Biochemist: The target is a Streptomyces acyl carrier protein: MTDTTTALDAALVPDVIGKLVHCLAPAKRDITPTTRFISDLAYHSLAMAELGYIVEDLFELDALPYEQTMGLETVQDIVELIQKHLEAGEGTMPTAEQVQMALAPHGGDWPLAG

The starting antibody Fv, numbered sequentially along each chain (H: heavy, L: light; target residues unprefixed), is: VH: EVQLQESGPSLVKPSQTLSLTCSVTGDSVTNGRWSWIRKFPGNKLEYMGYIDNSGRTYYHPSLKSRISITRDTSKNQYYLQLNSVTTEDTATYYCARGGLKYWGQGTSVTVSS VL: DIVLTQSPATLSVTPGDSVSLSCRASQSIDRYLHWYQQKSHESPRLLIKYASMLVSGIPSRFSGSGSGTDFTLSINSVETEDFGMYFCQQSRELPYTFGGGTKLEIK

Modelled complex:
Amino acid sequence: MTDTTTALDAALVPDVIGKLVHCLAPAKRDITPTTRFISDLAYHSLAMAELGYIVEDLFELDALPYEQTMGLETVQDIVELIQKHLEAGEGTMPTAEQVQMALAPHGGDWPLAG
Amino acid sequence: EVQLQESGPSLVKPSQTLSLTCSVTGDSVTNGRWSWIRKFPGNKLEYMGYIDNSGRTYYHPSLKSRISITRDTSKNQYYLQLNSVTTEDTATYYCARGGLKYWGQGTSVTVSS
Amino acid sequence: DIVLTQSPATLSVTPGDSVSLSCRASQSIDRYLHWYQQKSHESPRLLIKYASMLVSGIPSRFSGSGSGTDFTLSINSVETEDFGMYFCQQSRELPYTFGGGTKLEIK
């Protein structure tokens, strides 16, 4: 039984980010590491900002400096940014419940083990 | 769901050390950022600091010389220690987790002779 | 430290009135501003995060707006359960800081 109160494995960062990016995307496409926010998913500045705040909230990150977010073009760019912070001991992996709560307002779902 | 509960003395004498415990259920104290906040008489709130998932701490600069935040993972608790208290440390103390979404009930501490 | 200034200090209203509470930051905090309600003998309850994102389970009569230095919490048609203290809090940088609060009380 996977505990919904236990932090998800950090290896799941790509999966969590992929679901968030898909749920918030103005244009729905299959998500791969090379998927581009603007040209593939039609992200506008408001959608990018909302994605940013949801990611910071979910992974418990401090507000990211502009230079860390400048040039984020692909899904993998965000995945690598988050992984870098987690490896430095900044931020925290969410639980399955926390991911589900972040996805639900946008029509997404995270399988709760159980 | 994550739940937090503060415990400790309600009365501490000046110059002593204030020690409070936050008991956590519904999540591991090694998962997340675990904070202490206090509310002074007159409704002024002060963020005191945190301990994070890796055990690193942050302390408010005005408290840095007197504050310690620690944890005990086997008990799923984290702690506030505030040395050399004065009457100005009289407040309600809260523990909180995450982006300050989950709060304990608060515990009232009076520093008085 | 980033200073948050809330106004008015006290707002007296009748149930059914609509109100706006102000929070101003001493420097830009982008949208890293959050609103809390605290009733007597309770812990703070998060209402709005990131200036305008309503927290799940909070009634839709609550809304938030603003960016930069000027922020507003609005309550459409105040209900008797809404009376209490309201605080803003910034998370743009450590230490996190809180506003001095606005007391919403019955007229």

Structural biologist: All structures and binding outcomes here are computed, and none has been measured.

Biochemist: After H:Asn53Tyr and H:Arg56Tyr, does the antibody bind more or less avidly?

Structural biologist: Far less avidly, the prediction says. In CDR-H2, H:Tyr53 trades the asparagine's hydrogen bond to the Gly91 backbone for one to Gly89. H:Arg56 bonded to the backbone of Ala88 and Gly89, whereas its replacement finds no lasting partner. Bulky rings may suit this loop poorly. The starting design remains the incumbent.

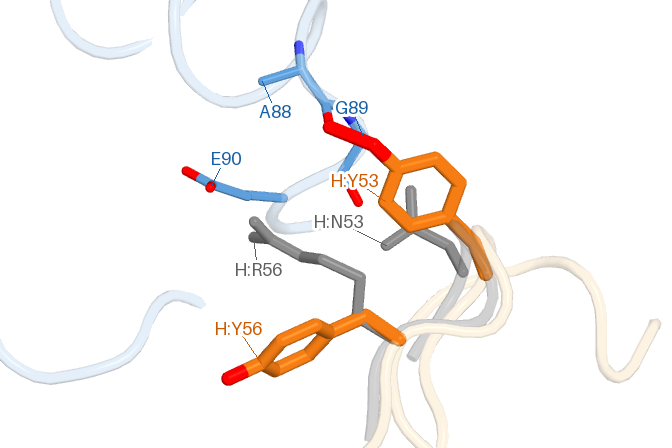
H:Asn53Tyr and H:Arg56Tyr near Ala88, Gly89 and Glu90, old binder overlaid on the new pose, with old side chains gray, new ones orange and target residues blue. Only one of the repeated predictions is pictured each time, with dashes for its possible hydrogen bonds; only those that persist from model to model count as bonds in the text.

Biochemist: Suppose we introduce H:Asp52Arg and H:Asn53Pro. What happens to binding?

Structural biologist: Predicted binding increases, and this mutant becomes the incumbent. H:Asp52 only grazed Gly89, but arginine forms a salt bridge with Asp62 and lies against Glu90. H:Pro53 gives up the Gly91 bond and rests on Gly89, while H:Arg56 now pairs with Glu90. Reversing a charge beside acidic residues plausibly helps, though proline may contribute.

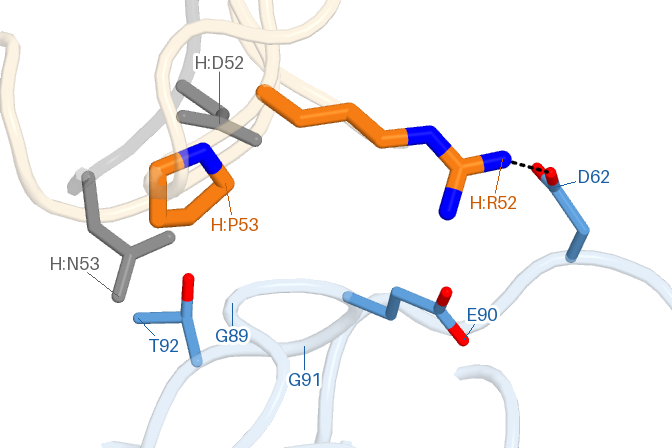
H:Asp52Arg and H:Asn53Pro near Asp62, Gly89 and Glu90.

Biochemist: Do H:Arg97Leu and L:Arg31Ser favour or disfavour binding?

Structural biologist: They strongly disfavour it in the model. H:Arg97 in CDR-H3 formed a salt bridge with Glu60, and L:Arg31 in CDR-L1 lay against Tyr53, with a backbone hydrogen bond. Neither replacement keeps a steady contact, and the antibody docks differently. Either loss could be responsible.

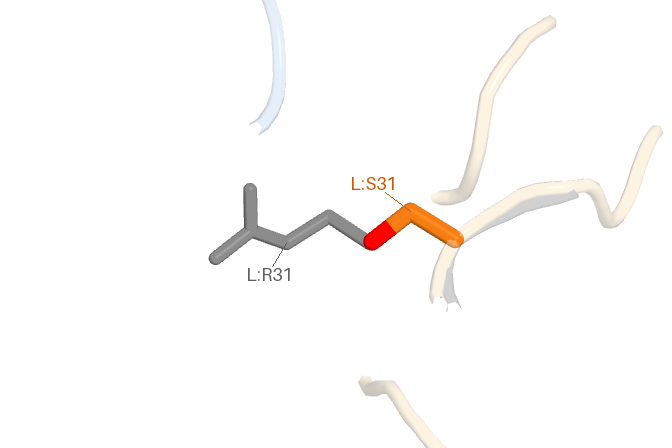
L:Arg31Ser, with the old binder overlaid on the new pose.

Biochemist: In which direction do H:Arg97Thr and H:Gly98Glu push binding?

Structural biologist: Sharply downward, by prediction. No reliable docking emerges, so I can't describe new contacts. Threonine cannot reproduce the Glu60 salt bridge, and glutamate puts negative charge where H:Gly98 brushed that same acid, so repulsion is plausible.

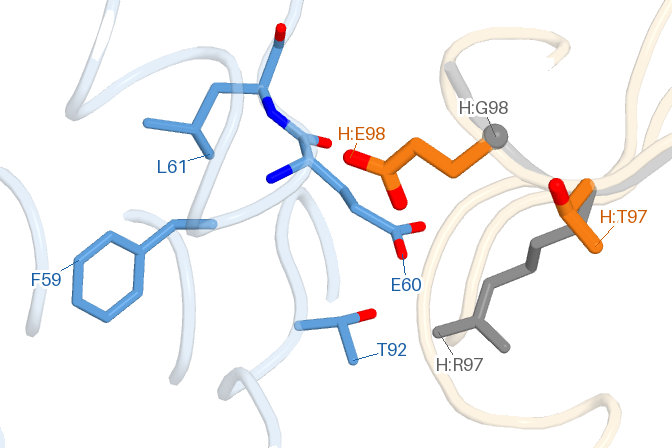
H:Arg97Thr and H:Gly98Glu near Phe59, Glu60 and Leu61, overlaid on the earlier pose.

Biochemist: What happens to binding in the mutant with H:Arg33Gln and H:Pro53His?

Structural biologist: It is expected to fall steeply. H:Arg33 in CDR-H1 had a salt bridge with Asp62 and a backbone hydrogen bond with Glu60; neutral glutamine merely skims both. H:His53 keeps the Gly89 contact and adds a bond to the Gly91 backbone, so I suspect the missing arginine.

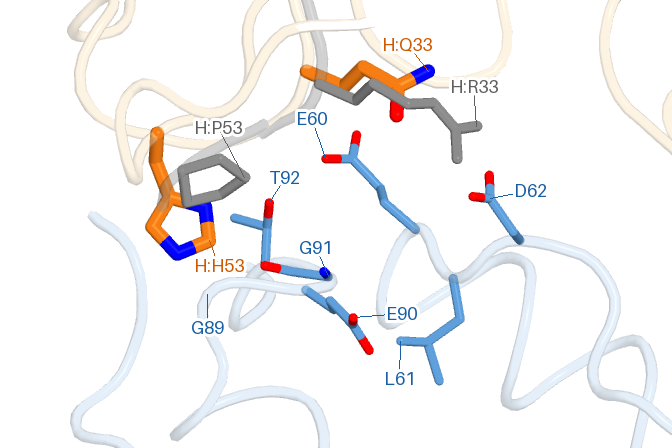
H:Arg33Gln and H:Pro53His near Glu60, Asp62, Gly89 and Gly91.

Biochemist: With H:Arg33Phe and H:Arg56His, is binding more or less avid?

Structural biologist: Much less avid, the model suggests, and it cannot place the antibody with confidence. Phenylalanine cannot pair with Asp62, and histidine, shorter and mostly neutral, is a poor substitute for the arginine that held Ala88 and Glu90.

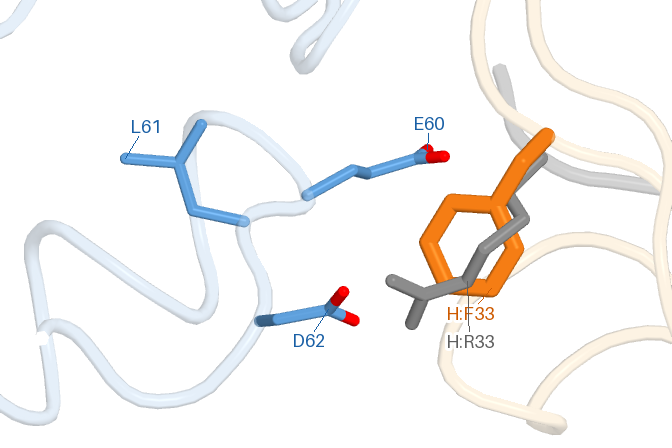
H:Arg33Phe near Glu60, Leu61 and Asp62, overlaid on the earlier pose.

Biochemist: Say we make H:Arg56Ser and L:Ser91Thr. What does binding do?

Structural biologist: Predicted binding stays about level, so the incumbent stands. H:Ser56 loses the Ala88 bond and Glu90 salt bridge, and H:Arg33 loses its Glu60 bond. Position L:91 in CDR-L3 just brushes Ala63 either way. H:Arg56 thus looks dispensable here, which points toward H:Arg33Phe as the previous mutant's problem.

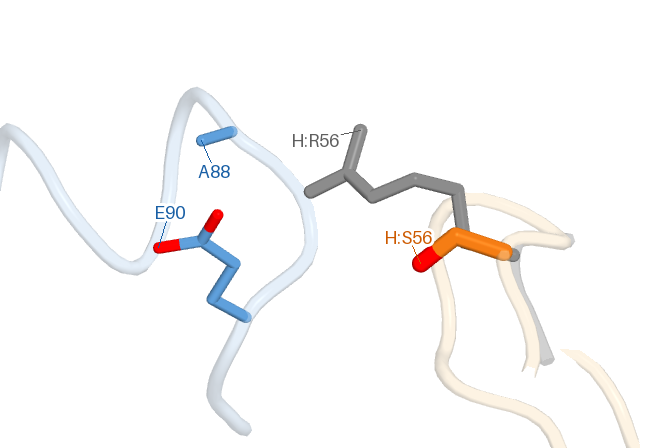
H:Arg56Ser near Ala88 and Glu90.

Biochemist: Do H:Trp34Ala and H:Gly99Lys work for or against binding?

Structural biologist: For it, computationally, and both swaps enter the incumbent. H:Gly99 had no steady contact, while lysine extends from CDR-H3 along Glu60 and hydrogen-bonds to the Leu61 backbone. Its charge probably suits these acidic surroundings, although some heavy-chain contacts with Gly89 and Thr92 disappear. Neither residue at H:34 engages the target, so any effect there is presumably indirect.

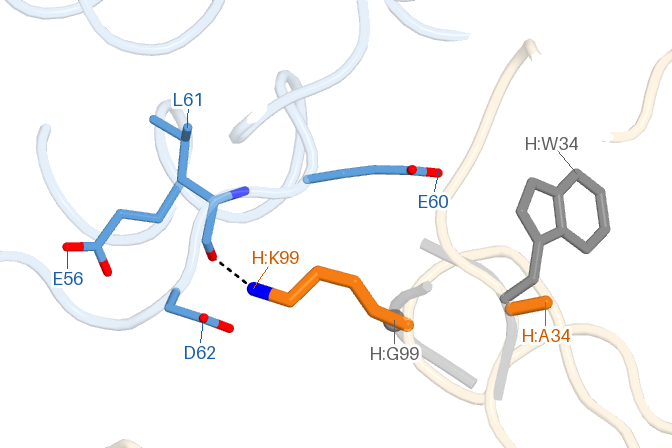
H:Trp34Ala and H:Gly99Lys, with Glu56, Glu60, Leu61 and Asp62.

Biochemist: Which way do L:Asp30Val and L:Arg31Phe move binding?

Structural biologist: Far downward, in the prediction. Valine loses the aspartate's hydrogen bond to Tyr66. L:Phe31 touches Ala49 and Tyr53 but lacks the arginine's backbone bond, and L:Tyr32 comes off Tyr53. Hydrophobic contact apparently cannot replace this polar arrangement.

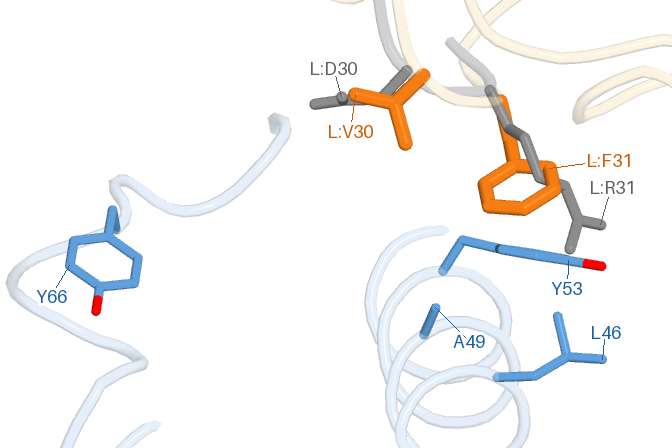
L:Asp30Val and L:Arg31Phe near Ala49, Tyr53 and Tyr66.

Biochemist: How does the mutant with H:Arg33Tyr and L:Tyr50Met fare?

Structural biologist: Its predicted binding drops heavily. H:Tyr33 forfeits the Asp62 salt bridge and hardly reaches Glu60. In CDR-L2, L:Tyr50 lay across Tyr53 and Asp57, while methionine keeps only Tyr53. New CDR-H2 contacts with Gly89 and Glu90 evidently don't compensate.

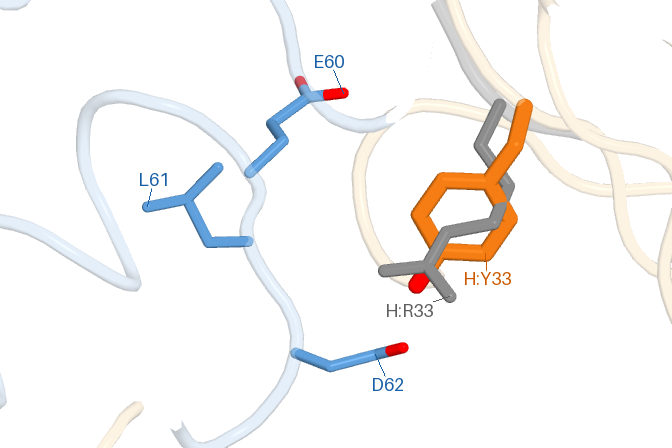
H:Arg33Tyr near Glu60, Leu61 and Asp62.

Biochemist: After L:Tyr50Phe and L:Ser56Asp, is binding tighter or looser?

Structural biologist: Much looser, as modelled. The antibody shifts, with L:Phe50 leaving Asp57 for Leu46, Ala49 and Glu50 while retaining Tyr53. L:Ser56 only grazed Met101, and aspartate holds nothing. The missing hydroxyl could matter, but so could added negative charge facing an acidic protein.

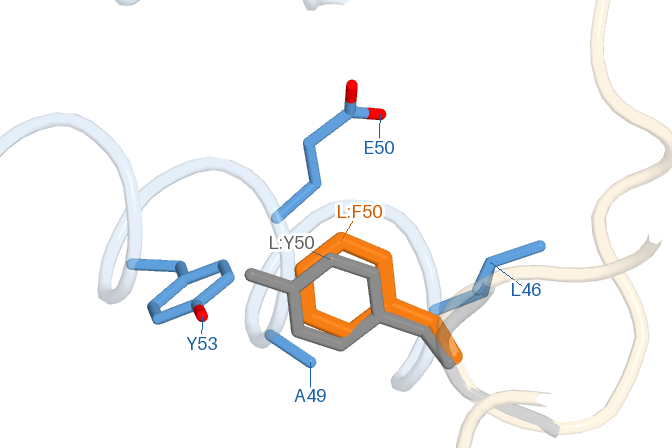
L:Tyr50Phe near Leu46, Ala49, Glu50 and Tyr53, old binder overlaid on the new pose.

Biochemist: And if we introduce L:Arg31Leu and L:Tyr50Ile?

Structural biologist: Computed binding decreases greatly. Both original residues rested on Tyr53, and both replacements leave it as the antibody repositions: L:Leu31 meets Ser45 and Ala49, and L:Ile50 meets Leu46, Ala49 and Glu50. I infer that this helix needs more than a greasy surface.

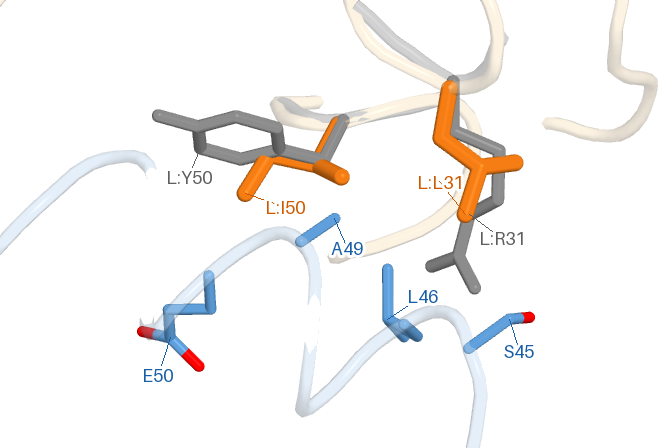
L:Arg31Leu and L:Tyr50Ile near Ser45, Leu46, Ala49 and Glu50, old binder overlaid on the new pose.

Biochemist: Do H:Arg52His and H:Lys99Tyr help or hinder binding?

Structural biologist: They are predicted to hinder it severely, leaving no trustworthy complex. H:Arg52 linked Asp62 and Glu90, and H:Lys99 engaged Glu60 and Leu61. Rings probably lack the charge and flexible reach these sites call for.

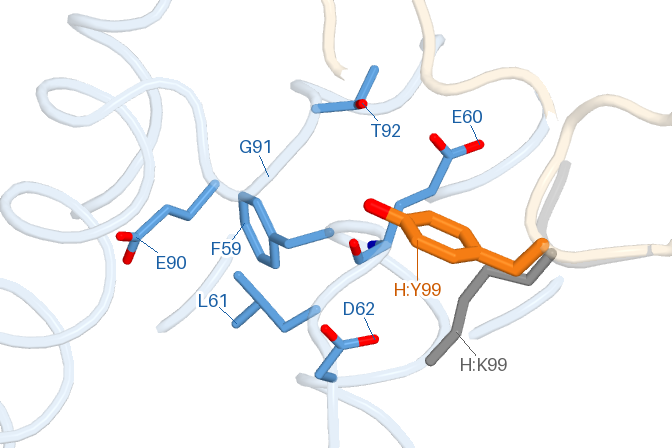
H:Lys99Tyr near Glu60, Leu61 and Asp62, overlaid on the earlier pose.

Biochemist: Where do L:Ser52Thr and L:Leu94Lys send binding?

Structural biologist: Upward, the model says, making this the new incumbent. L:Leu94 in CDR-L3 had no stable partner, but lysine forms a salt bridge with Asp62. H:Tyr50 also gains a hydrogen bond to Asp62, and H:Pro53 settles on Thr92. Position L:52 stays off the target, so lysine is the likelier cause, though it isn't tested alone.

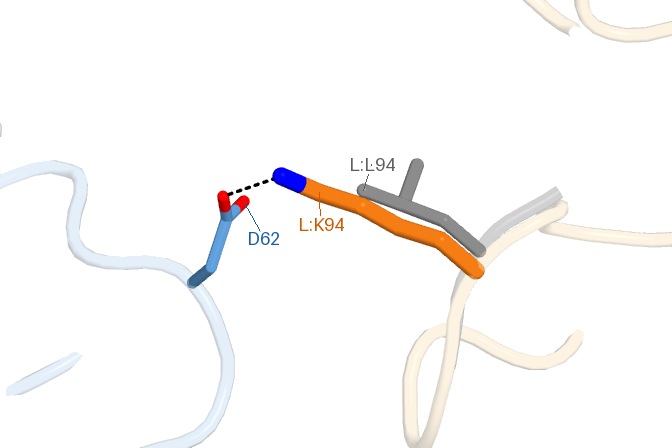
L:Leu94Lys beside Asp62.

Biochemist: What becomes of binding with L:Tyr32Phe and L:Ser91Asn?

Structural biologist: It is predicted to go down a long way. L:Tyr32 nestled against Tyr53, Glu56 and Ala63 and hydrogen-bonded to Glu56; phenylalanine keeps none of this. L:Asn91 loses a faint touch on Ala63, and H:Lys99 loses a bond to the Glu56 backbone. The tyrosine hydroxyl may anchor its ring, though the asparagine could also interfere.

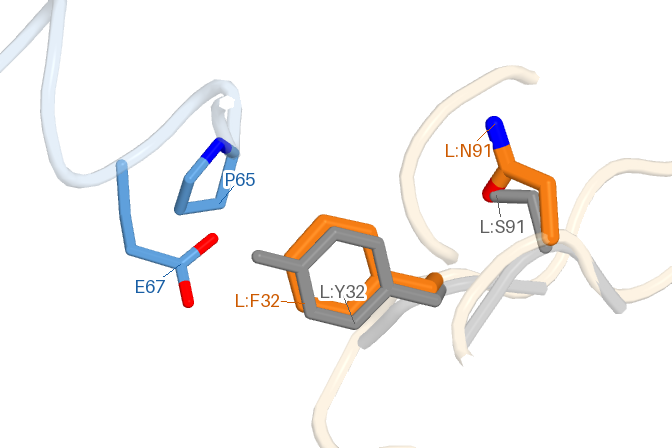
L:Tyr32Phe and L:Ser91Asn near Pro65 and Glu67, old binder overlaid on the new pose.

Biochemist: After H:Gly98Ile and L:Tyr96Phe, does it bind more or less avidly?

Structural biologist: Apparently neither; predicted binding is about unchanged, and the incumbent stays. H:Ile98 skims Glu60, as glycine did, and also Gln98. L:Phe96 loses the tyrosine's hydrogen bond to Asp62, while H:Arg52 gains a salt bridge with Glu90. Perhaps Asp62 has enough other partners to spare that hydroxyl.

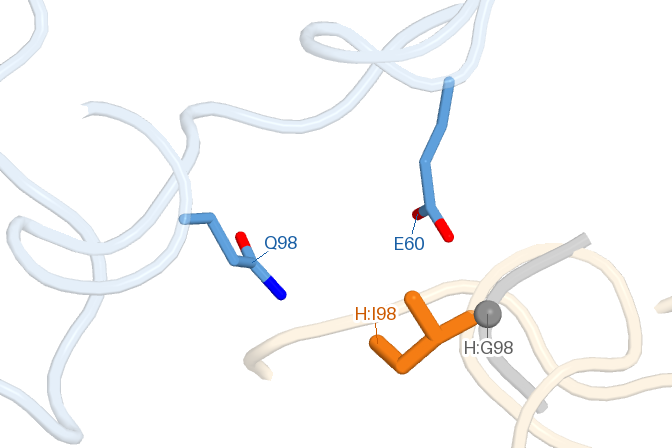
H:Gly98Ile near Glu60 and Gln98.

Biochemist: Which design is best overall?

Structural biologist: The one carrying H:Trp34Ala, H:Asp52Arg, H:Asn53Pro, H:Gly99Lys, L:Ser52Thr and L:Leu94Lys. Its interface is confidently modelled, and its predicted binding far exceeds the starting design's.

Its sequence is: VH: EVQLQESGPSLVKPSQTLSLTCSVTGDSVTNGRASWIRKFPGNKLEYMGYIRPSGRTYYHPSLKSRISITRDTSKNQYYLQLNSVTTEDTATYYCARGKLKYWGQGTSVTVSS VL: DIVLTQSPATLSVTPGDSVSLSCRASQSIDRYLHWYQQKSHESPRLLIKYATMLVSGIPSRFSGSGSGTDFTLSINSVETEDFGMYFCQQSREKPYTFGGGTKLEIK

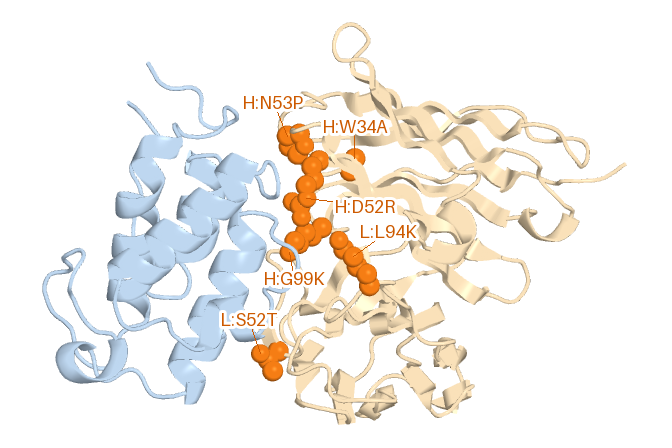
The final complex, target pale blue and binder pale orange, with side chains that differ from the start as orange spheres.

Biochemist: So what does this target want from a binder?

Structural biologist: The predictions favour long, positively charged side chains around its acidic loop: H:Arg33, H:Arg52 and L:Lys94 at Asp62, and H:Lys99 along Glu60 and Leu61. H:Arg97 also seems worth keeping, although its Glu60 salt bridge is absent from the final model.

On the helix bearing Tyr53, Glu56 and Asp57, they favour residues that combine packing with polarity: L:Arg31, L:Tyr32 and L:Tyr50. Framework L:Lys49 pairs with Asp57 but is never varied. H:Arg56 and the L:Tyr96 hydroxyl appear more negotiable.

They argue against neutralising the central basic residues, adding acids near Glu60, or making those light-chain contacts purely hydrophobic. Since every mutant carries paired swaps, each residue's individual role remains an inference.